Client: The surface in question is a patch of helices and connecting loops on a carrier domain-containing protein from Methylopila. The binder is a nanobody. Here are the two sequences.

Target: MLAGAETLQIDDNSIFSALTTKYGSVRLDEKMSEEKNELLAEISEVLETVVNRRVELRTDMNIVNDLGLDSIAVMNFCMALEDKFDISIPLHDMASVVTVDDLAKTIQALRSNA

Starting nanobody: EVQLLESGGGLVQPGGSLRLSCAASGRTSRIVIMAWFRQAPGKERELVSEIDFFGSTNYADSVKGRFTISRDNSKNTLYLQMNSLKPEDTAVYYCNAFSMTRAGEFDYWGQGTLVTVSS

Co-folded model of the target and the binder:
């Protein structure tokens, strides 16, 4: 049997309604996952233009260590993100970004405050 | 327009220590890399050490284990701690800042500070 929030097979509307009530956080996680995946796709597109290769992003990836970006590449990436999302990213915010998830949250926060 | 002002150079005995400082002013918000270079008489300017905005450092082989680069972002100041100094470390030391803006990439240089290591 798979553990955690793994695949469930739901065969009945009554069971589905009860699971929806009982597992409301699972459905919120799915919606947030879809929004995050869409943002990740946009971030991946920007990254690919900067590094000129395909990159499959995961939220847990380290910007420097996992993506292999030096500081110049990160700065070019930052400026391309500013263009894509019409935001201004202070360099000290980028310096504290470690993972792709951190970057996504930073972009969302800057877009909300714009 | 970034201005860099070095200080801390001087005359020191072999085995001694000095701490160089470089105060940055002006439009410092897009400085990506700061570095120390040095130029001995009759020689080409060479990279000594650099630090990027993540805090990642790099050192020339000739100074590894003896020199430590650091910065204080609250003061926009770059440092070079120089220990176990040797006569071959004698040079004018230059602070360098590399910035990346929408207008382009720019290198800024200080006027230099002289370090003399003499027995």
């Amino acid at each position: 049997m798979l553990a955690g929030a793994e695949t469930l097979q739901i065969d009945d509307n009554s069971i589905f309604s009860a699971l929806t009530t009982k597992y409301g956080s699972v459905r919120l996680d799915e919606k947030m996952s879809e929004e995050k995946n869409e943002l990740l796709a946009e971030i991946s597109e920007v990254l690919e233009t900067v590094v000129n290769r395909r990159v499959e992003l995961r939220t847990d990836m380290n910007i420097v260590n996992d993506l292999g970006l030096d500081s110049i590449a990160v700065m070019n990436f930052c400026m391309a993100l500013e263009d894509k999302f019409d935001i201004s990213i202070p360099l000290h915010d980028m310096a504290s970004v470690v993972t792709v998830d951190d970057l996504a949250k930073t972009i969302q926060a800057l877009r909300s405050n714009a | 327009e970034v201005q860099l002002l070095e200080s801390g150079g001087g005359l020191v005995q072999p085995g001694g220590s000095l701490r160089l400082s470089c105060a940055a002013s002006g439009r410092t918000s897009r400085i990506v890399i700061m570095a120390w270079f040095r130029q001995a008489p009759g020689k080409e300017r060479e990279l000594v050490s650099e630090i990027d905005f993540f805090g990642s450092t790099n050192y020339a082989d000739s100074v590894k284990g003896r020199f430590t680069i650091s910065r204080d972002n609250s003061k926009n100041t770059l440092y070079l701690q120089m220990n176990s100094l040797k006569p071959e470390d004698t040079a004018v030391y230059y602070c360098n800042a590399f910035s990346m803006t929408r207008a382009g990439e720019f290198d800024y240089w200080g006027q230099g500070t002289l370090v003399t290591v003499s027995s």

What does the binder cover there?

Consultant: Mostly greasy ground with an acidic edge. The target offers Val64, Ile72, Val74, Met75, Met79, Leu91, Met94 and Ala95, with Ser71 among them and Glu82 and Asp83 to one side. From the binder's CDR2, Phe53 lies against Ser71, Val74, Leu91, Met94 and Ala95, Phe54 against Val64, Val74 and Ala95, and Asp52 against Ser71. From CDR1, Val32 meets Ser71 and Met75, Ile33 meets Ile72, and Arg30 touches Met75 and pairs with Glu82. From CDR3, Phe98 meets Ile72, Met100 covers Ile72, Met75 and Met79, and Arg102 pairs with both acids. Residues are numbered sequentially along each chain. All structures are modelled, and "better" or "poorer" reflects a computed score, not a measured affinity.

Client: Take a mutant of the starting design with asparagine in place of Ser29, tyrosine in place of Arg30, arginine in place of Thr101 and lysine in place of Arg102. How does it fare?

Consultant: It is a poorer predicted binder, so the starting design remains the best design so far. Arg30 and Arg102 both held salt bridges to the target's acids, while Ser29 and Thr101 only grazed Leu91 and Met79. The model gives no trustworthy placement for the mutant, so its new contacts are unknown. One likely factor is that tyrosine cannot supply the positive charge Arg30 offered Glu82.

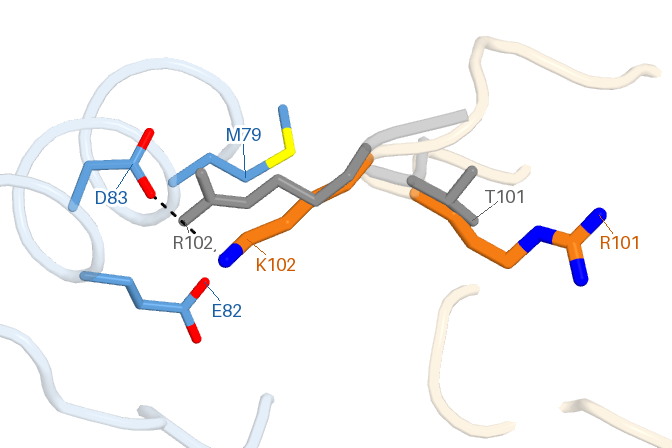
Lysine in place of Arg102 and arginine in place of Thr101 near target Met79, Glu82 and Asp83, with old side chains gray, new ones orange and the target blue. Dashes in these pictures mark polar contacts in a single prediction; the text follows the consensus of the predictions, so the two can differ.

Client: Now tryptophan in place of Phe54 and tryptophan in place of Met100, again on the starting design?

Consultant: That mutant is far inferior by the score, and neither mutation is kept. Phe54 sat against Val64, Val74 and Ala95, and Met100 against Ile72, Met75 and Met79. No reliable arrangement emerges for the two tryptophans. Their extra bulk may be hard to accommodate, but the pair was changed together, so neither can be singled out.

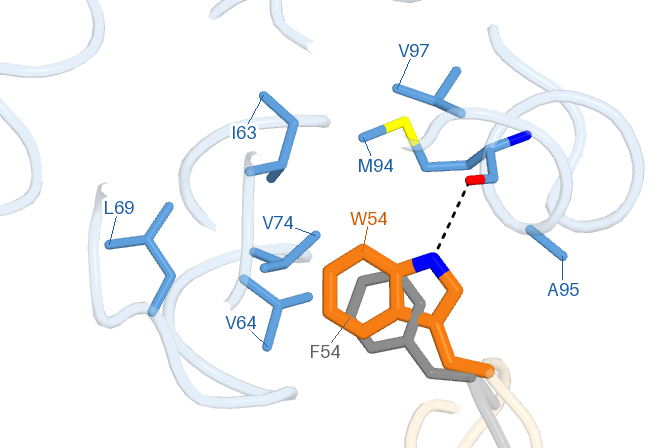
Tryptophan in place of Phe54, near target Val64, Val74, Met94 and Ala95.

Client: And aspartate in place of Ser29, valine in place of Ser99, asparagine in place of Thr101 and glycine in place of Ala103?

Consultant: This mutant is a better predicted binder and becomes the best design so far, carrying all four mutations forward. The contacts don't say why. Asp29 grazes Leu91 just as Ser29 did, Asn101 grazes Met79 as Thr101 did, and positions 99 and 103 have no steady contact before or after.

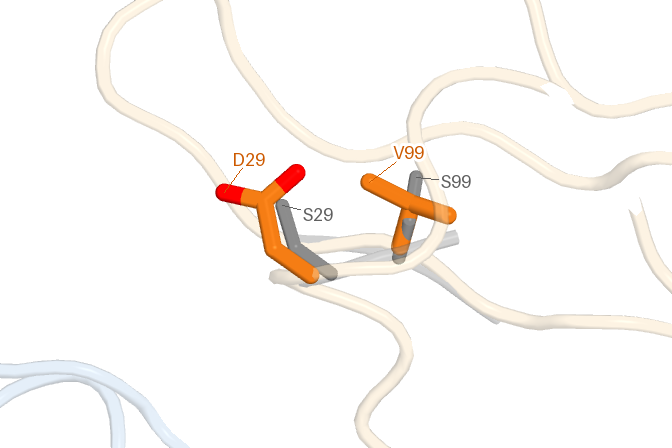
Aspartate in place of Ser29 and valine in place of Ser99, with no target residue close enough to be drawn.

Client: On that design, what about threonine in place of Asp29 with tyrosine in place of Phe53?

Consultant: Far poorer as a predicted binder, so both are dropped. Phe53 was resting on Ser71, Val74, Leu91, Met94 and Ala95, whereas Asp29 had only a light touch on Leu91. The mutant's pose is too uncertain to read. Tyrosine is still aromatic, but its added hydroxyl perhaps sits badly among mostly greasy neighbours.

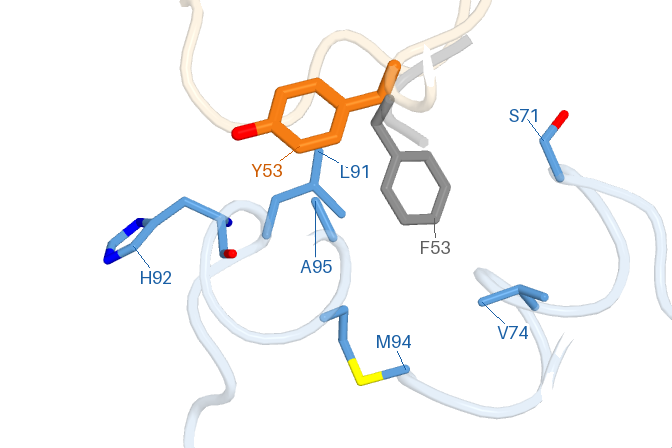
Tyrosine in place of Phe53, near target Ser71, Val74, Leu91, Met94 and Ala95.

Client: Next, arginine in place of Phe54 and isoleucine in place of Ser56?

Consultant: By the score this mutant is superior, and it becomes the best design so far. Phe54 had been against Val64 and Val74; Arg54 instead hydrogen-bonds to Ser71. Ile56 lightly meets Val64, where Ser56 had no steady contact. Nearby, Asp52 gains a hydrogen bond to Ser71 and Ile33 reaches that serine too, while Phe53 lets go of it. The new polar contacts at Ser71 may help, though the two mutations aren't separated.

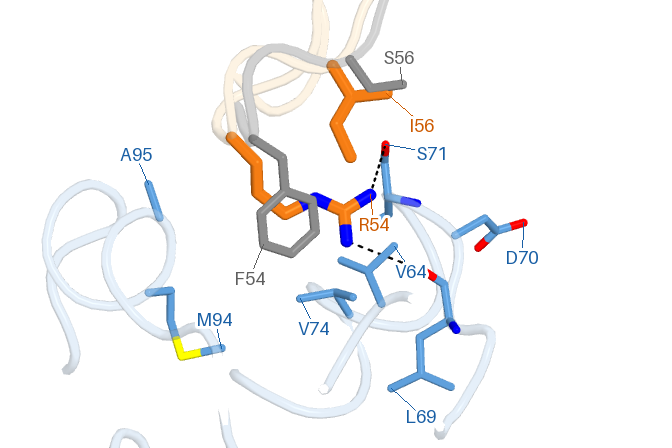
Arginine in place of Phe54 and isoleucine in place of Ser56, near target Val64, Ser71, Val74 and Ala95.

Client: Suppose alanine goes in place of Arg30 and histidine in place of Arg54?

Consultant: The result is a far poorer predicted binder, and the best design so far stands. Arg30 gave contact with Met75 and a salt bridge to Glu82; Ala30 merely brushes Leu91. His54 trades the Ser71 hydrogen bond for contact with Val74 and Ala95 and a hydrogen bond to the backbone of Met94. Phe53 also gains Met75, and Arg102 gains a salt bridge to Glu82. Those gains evidently don't compensate, and the lost charge at position 30 is a plausible reason.

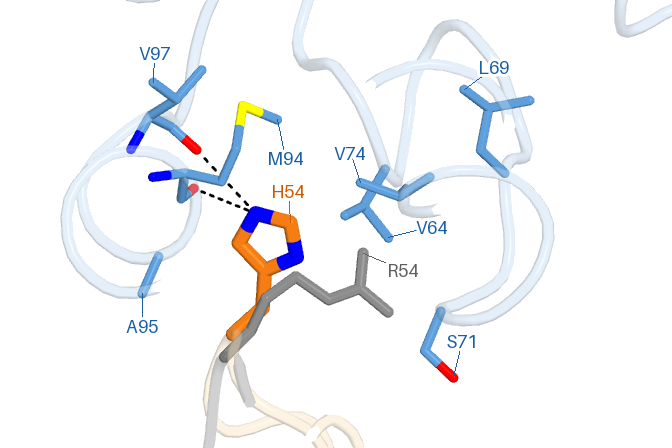
Histidine in place of Arg54, near target Ser71, Val74, Met94 and Ala95.

Client: What of serine in place of Asp29, leucine in place of Ile31, glycine in place of Arg54 and aspartate in place of Asn101?

Consultant: Far inferior by the score, and none of the four is retained. Positions 29 and 31 still graze Leu91, and position 101 still grazes Met79. Gly54, however, has no steady contact where Arg54 bonded to Ser71. Asp52 loses its hydrogen bond to Ser71 and Ile33 its contact there, although Phe53 gains Ser71 and Met75 and Arg30 bonds to the backbone of Ile89. Glycine's missing side chain may contribute, but four changes blur the cause.

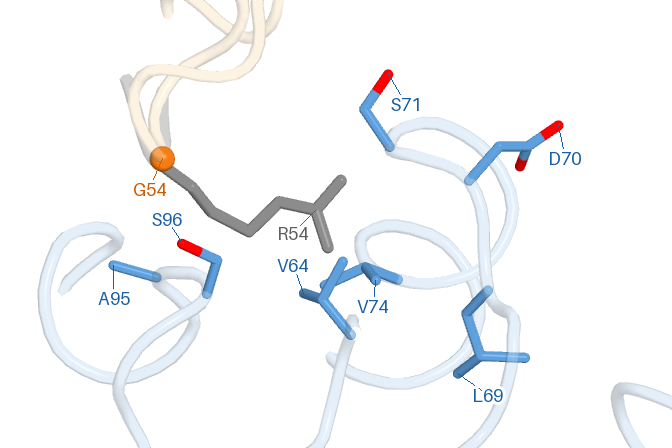
Glycine in place of Arg54, near target Val64, Ser71, Val74 and Ala95.

Client: Consider histidine in place of Phe53 together with histidine in place of Arg102.

Consultant: That mutant is a much poorer predicted binder and is set aside. In the best design so far, Phe53 lies on Val74, Leu91, Met94 and Ala95, and Arg102 pairs with Asp83. Where the histidines would settle is unclear. A more polar ring among those greasy residues could be a poor match, though the change at 102 came with it.

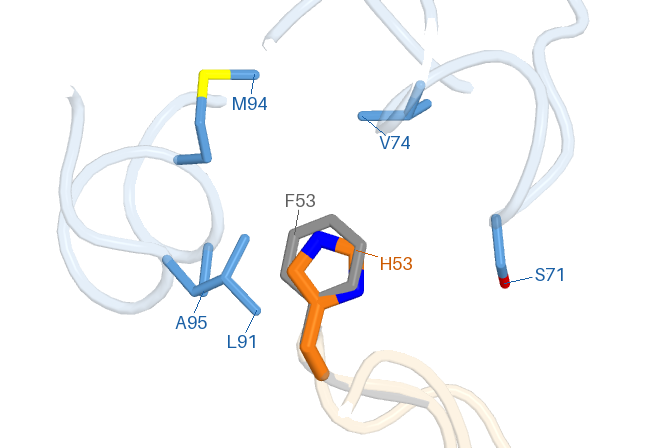
Histidine in place of Phe53, laid onto the earlier design's pose, near target Ser71, Val74, Leu91, Met94 and Ala95.

Client: Glutamate in place of Asp29 and leucine in place of Phe98?

Consultant: The score hardly separates this mutant from the best design so far, which is kept unchanged. Glu29 grazes Leu91 as Asp29 did, and Leu98 keeps the contact with Ile72 that Phe98 made. Phe53 also picks up Met75. Both replacements preserve the basic character of the side chain, charged at 29 and greasy at 98, which probably explains the tie.

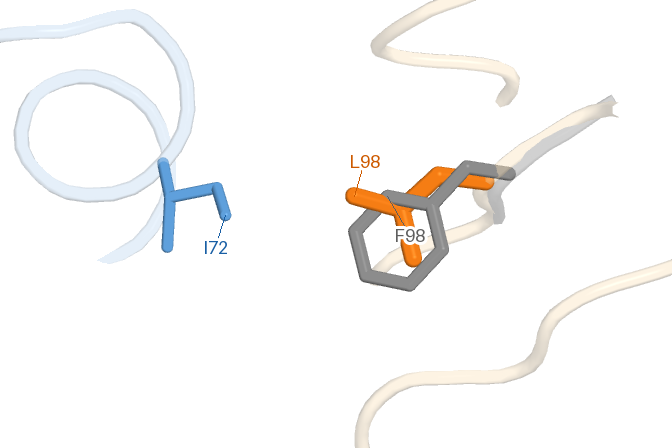
Leucine in place of Phe98, near target Ile72.

Client: Then lysine in place of Asp29, asparagine in place of Val32, tyrosine in place of Arg102 and glutamine in place of Glu105?

Consultant: It is far inferior by the score, so nothing is carried forward. Val32 was touching Ser71 and Met75, Arg102 was paired with Asp83, Asp29 only skimmed Leu91, and Glu105 had no steady contact. The mutant has no dependable pose. Polar asparagine is perhaps a weak substitute for valine beside Met75, but the blame can't be divided among four mutations.

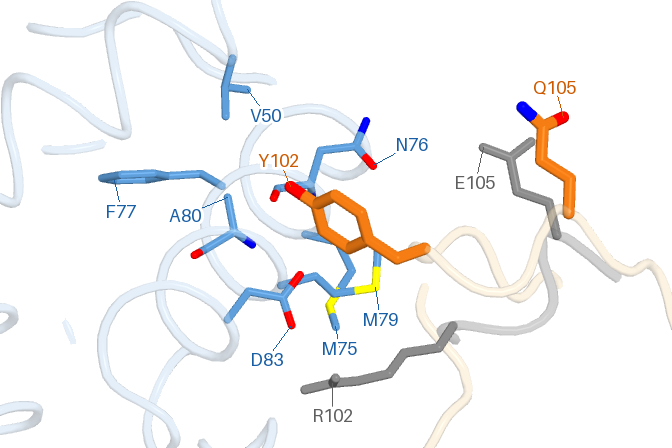
Tyrosine in place of Arg102 and glutamine in place of Glu105, laid onto the earlier design's pose, near target Met75, Met79 and Asp83.

Client: How about leucine in place of Arg54 and lysine in place of Asn58?

Consultant: A better predicted binder, and the new best design so far, with both mutations kept. Arg54's hydrogen bond to Ser71 gives way to Leu54 resting on Ser71 and Ala95. Position 58 has no steady contact either way. Phe53 regains Ser71 and Arg30 bonds to the backbone of Ile89, while Val32 and Ile33 pull back from Ser71. A greasy side chain probably suits Ala95.

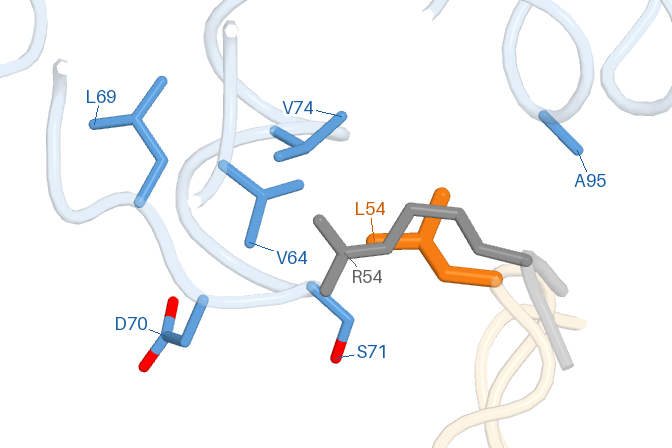
Leucine in place of Arg54, near target Val64, Ser71, Val74 and Ala95.

Client: On this design, glutamine in place of Asp52 and aspartate in place of Phe53?

Consultant: Much poorer as a predicted binder; both are rejected. Asp52 had contact with Ser71 and a hydrogen bond to it, and Phe53 spanned Ser71, Val74, Leu91, Met94 and Ala95. The replacements can't be placed with confidence. Putting a charged aspartate among greasy residues is a likely penalty, but the loss of Asp52 could matter as well.

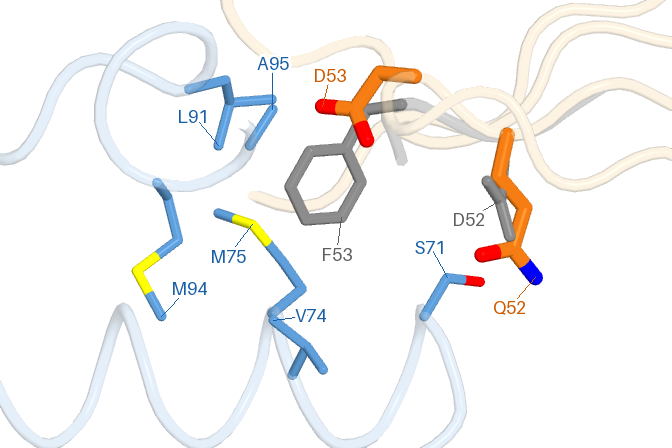
Aspartate in place of Phe53 and glutamine in place of Asp52, laid onto the earlier design's pose, near target Ser71, Val74, Leu91, Met94 and Ala95.

Client: Leucine in place of Ile33 and phenylalanine in place of Asn101?

Consultant: This one is inferior by the score, and the best design so far is unchanged. Ile33 lightly touched Ser71 and Ile72; Leu33 has no steady contact. Phe101 still only grazes Met79, despite its size. Leu54 loses Ala95 and Met100 loses Met79. Phenylalanine's bulk may disturb the neighbourhood, but the contacts cannot separate the two mutations.

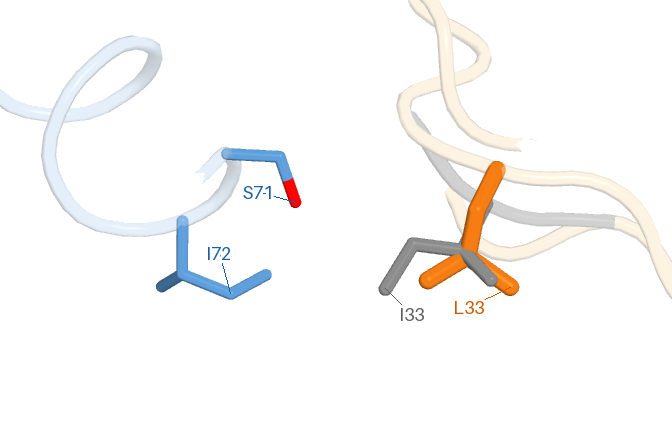
Leucine in place of Ile33, near target Ser71 and Ile72.

Client: Isoleucine in place of Arg30, with tyrosine in place of Arg102?

Consultant: The mutant is a poorer predicted binder and is not adopted. Arg30 had touched Met75 and Leu91, paired with Glu82 and bonded to the backbone of Ile89; Ile30 just skims Leu91. Tyr102 gives up the salt bridge to Asp83 but gains contact with Met79 and hydrogen bonds to Glu82 and the backbone of Met79. Leu54 and Met100 again lose Ala95 and Met79. The uncharged residue at 30 is probably part of the cost.

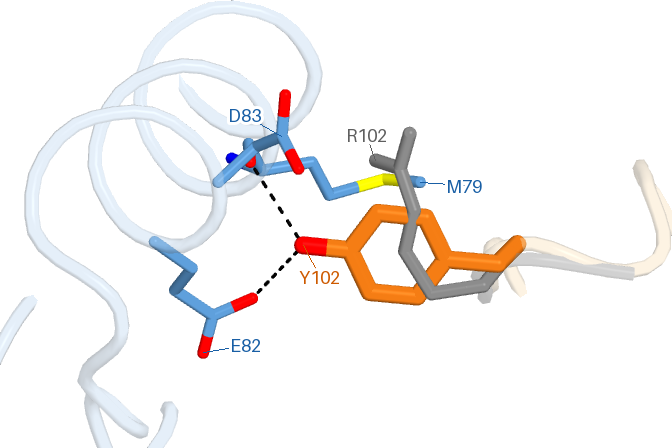
Tyrosine in place of Arg102, near target Met79, Glu82 and Asp83.

Client: And threonine in place of Asn101 with serine in place of Arg102?

Consultant: Essentially level by the score, so the best design so far stays. Thr101 grazes Met79 as Asn101 did. Ser102 loses the salt bridge to Asp83 and only brushes Met79. That bridge therefore seems to contribute little to the prediction in this context.

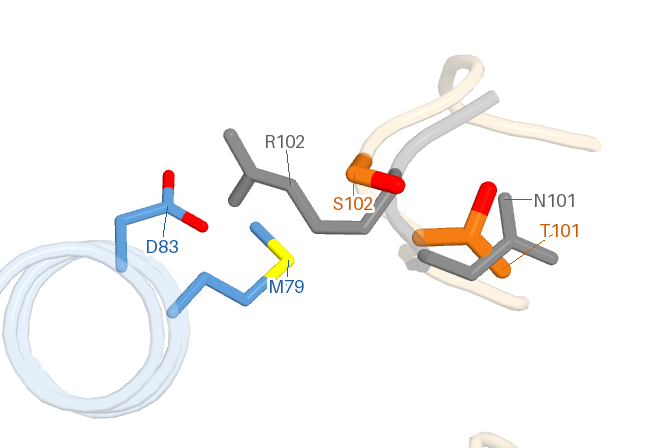
Serine in place of Arg102 and threonine in place of Asn101, near target Met79 and Asp83.

Client: Leucine in place of Ile31 and tyrosine in place of Asp52?

Consultant: By the score, far inferior, and both are discarded. Leu31 keeps the slight touch on Leu91. Tyr52 contacts Ser71 and Ile72 but lacks Asp52's hydrogen bond to Ser71, and Phe98 loses Ile72. Losing the aspartate's charge and small size may be costly, more so than the added contact is worth.

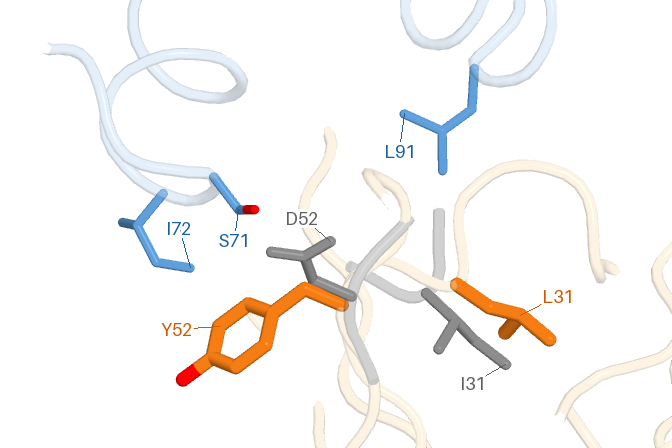
Tyrosine in place of Asp52 and leucine in place of Ile31, near target Ser71, Ile72 and Leu91.

Client: Asparagine in place of Lys58, threonine in place of Asn101, alanine in place of Gly103 and lysine in place of Glu105?

Consultant: No real change as a predicted binder, so the four are not carried forward. Thr101 keeps the slight touch on Met79, and the other three positions lack steady contact before and after. Their distance from the main contacts probably makes them tolerant.

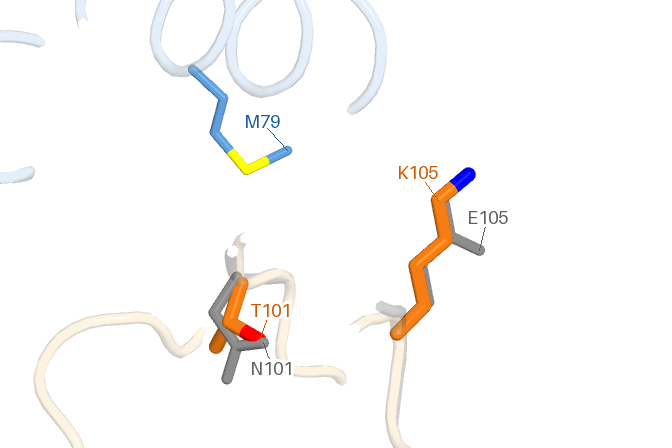
Threonine in place of Asn101 and lysine in place of Glu105, near target Met79.

Client: Which design comes out on top overall?

Consultant: The one with leucine at 54 and lysine at 58, which also carries Asp29, Ile56, Val99, Asn101 and Gly103. It is a far better predicted binder than the starting design.

Final nanobody: EVQLLESGGGLVQPGGSLRLSCAASGRTDRIVIMAWFRQAPGKERELVSEIDFLGITKYADSVKGRFTISRDNSKNTLYLQMNSLKPEDTAVYYCNAFVMNRGGEFDYWGQGTLVTVSS

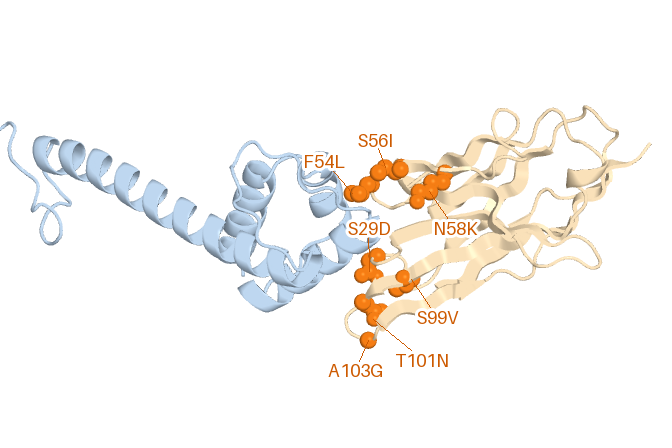
The whole final complex, with the target pale blue, the binder pale orange and the side chains that differ from the start as orange spheres.

Client: So what does this target want from a binder?

Consultant: The predictions favor phenylalanine at 53, over the target's Ser71, Val74, Leu91, Met94 and Ala95. Tyrosine, histidine and aspartate there all coincide with large losses, though always alongside another mutation. At 54, leucine is favored; arginine also served, while tryptophan, histidine and glycine appear only in far poorer mutants. The gain with Leu54 probably isn't owed to Lys58, since restoring asparagine at 58, among other changes, costs nothing.

Keep arginine at 30, facing Glu82: tyrosine, alanine and isoleucine all accompany losses. Keep aspartate at 52, beside Ser71, since glutamine and tyrosine do too. Greasy residues are the safer choice at 32, 33, 98 and 100, with leucine acceptable at 98, but tryptophan at 100 and leucine at 33 are doubtful.

Position 102 is more forgiving than its salt bridge suggests, as serine is tolerated. Position 101 accepts asparagine or threonine, and an acid at 29 looks prudent, although its slight contact doesn't explain why. Above all, avoid polar replacements in the greasy centre and loss of the positive charge at 30. Because every mutant combined mutations, these remain predicted preferences, not proven single-residue effects.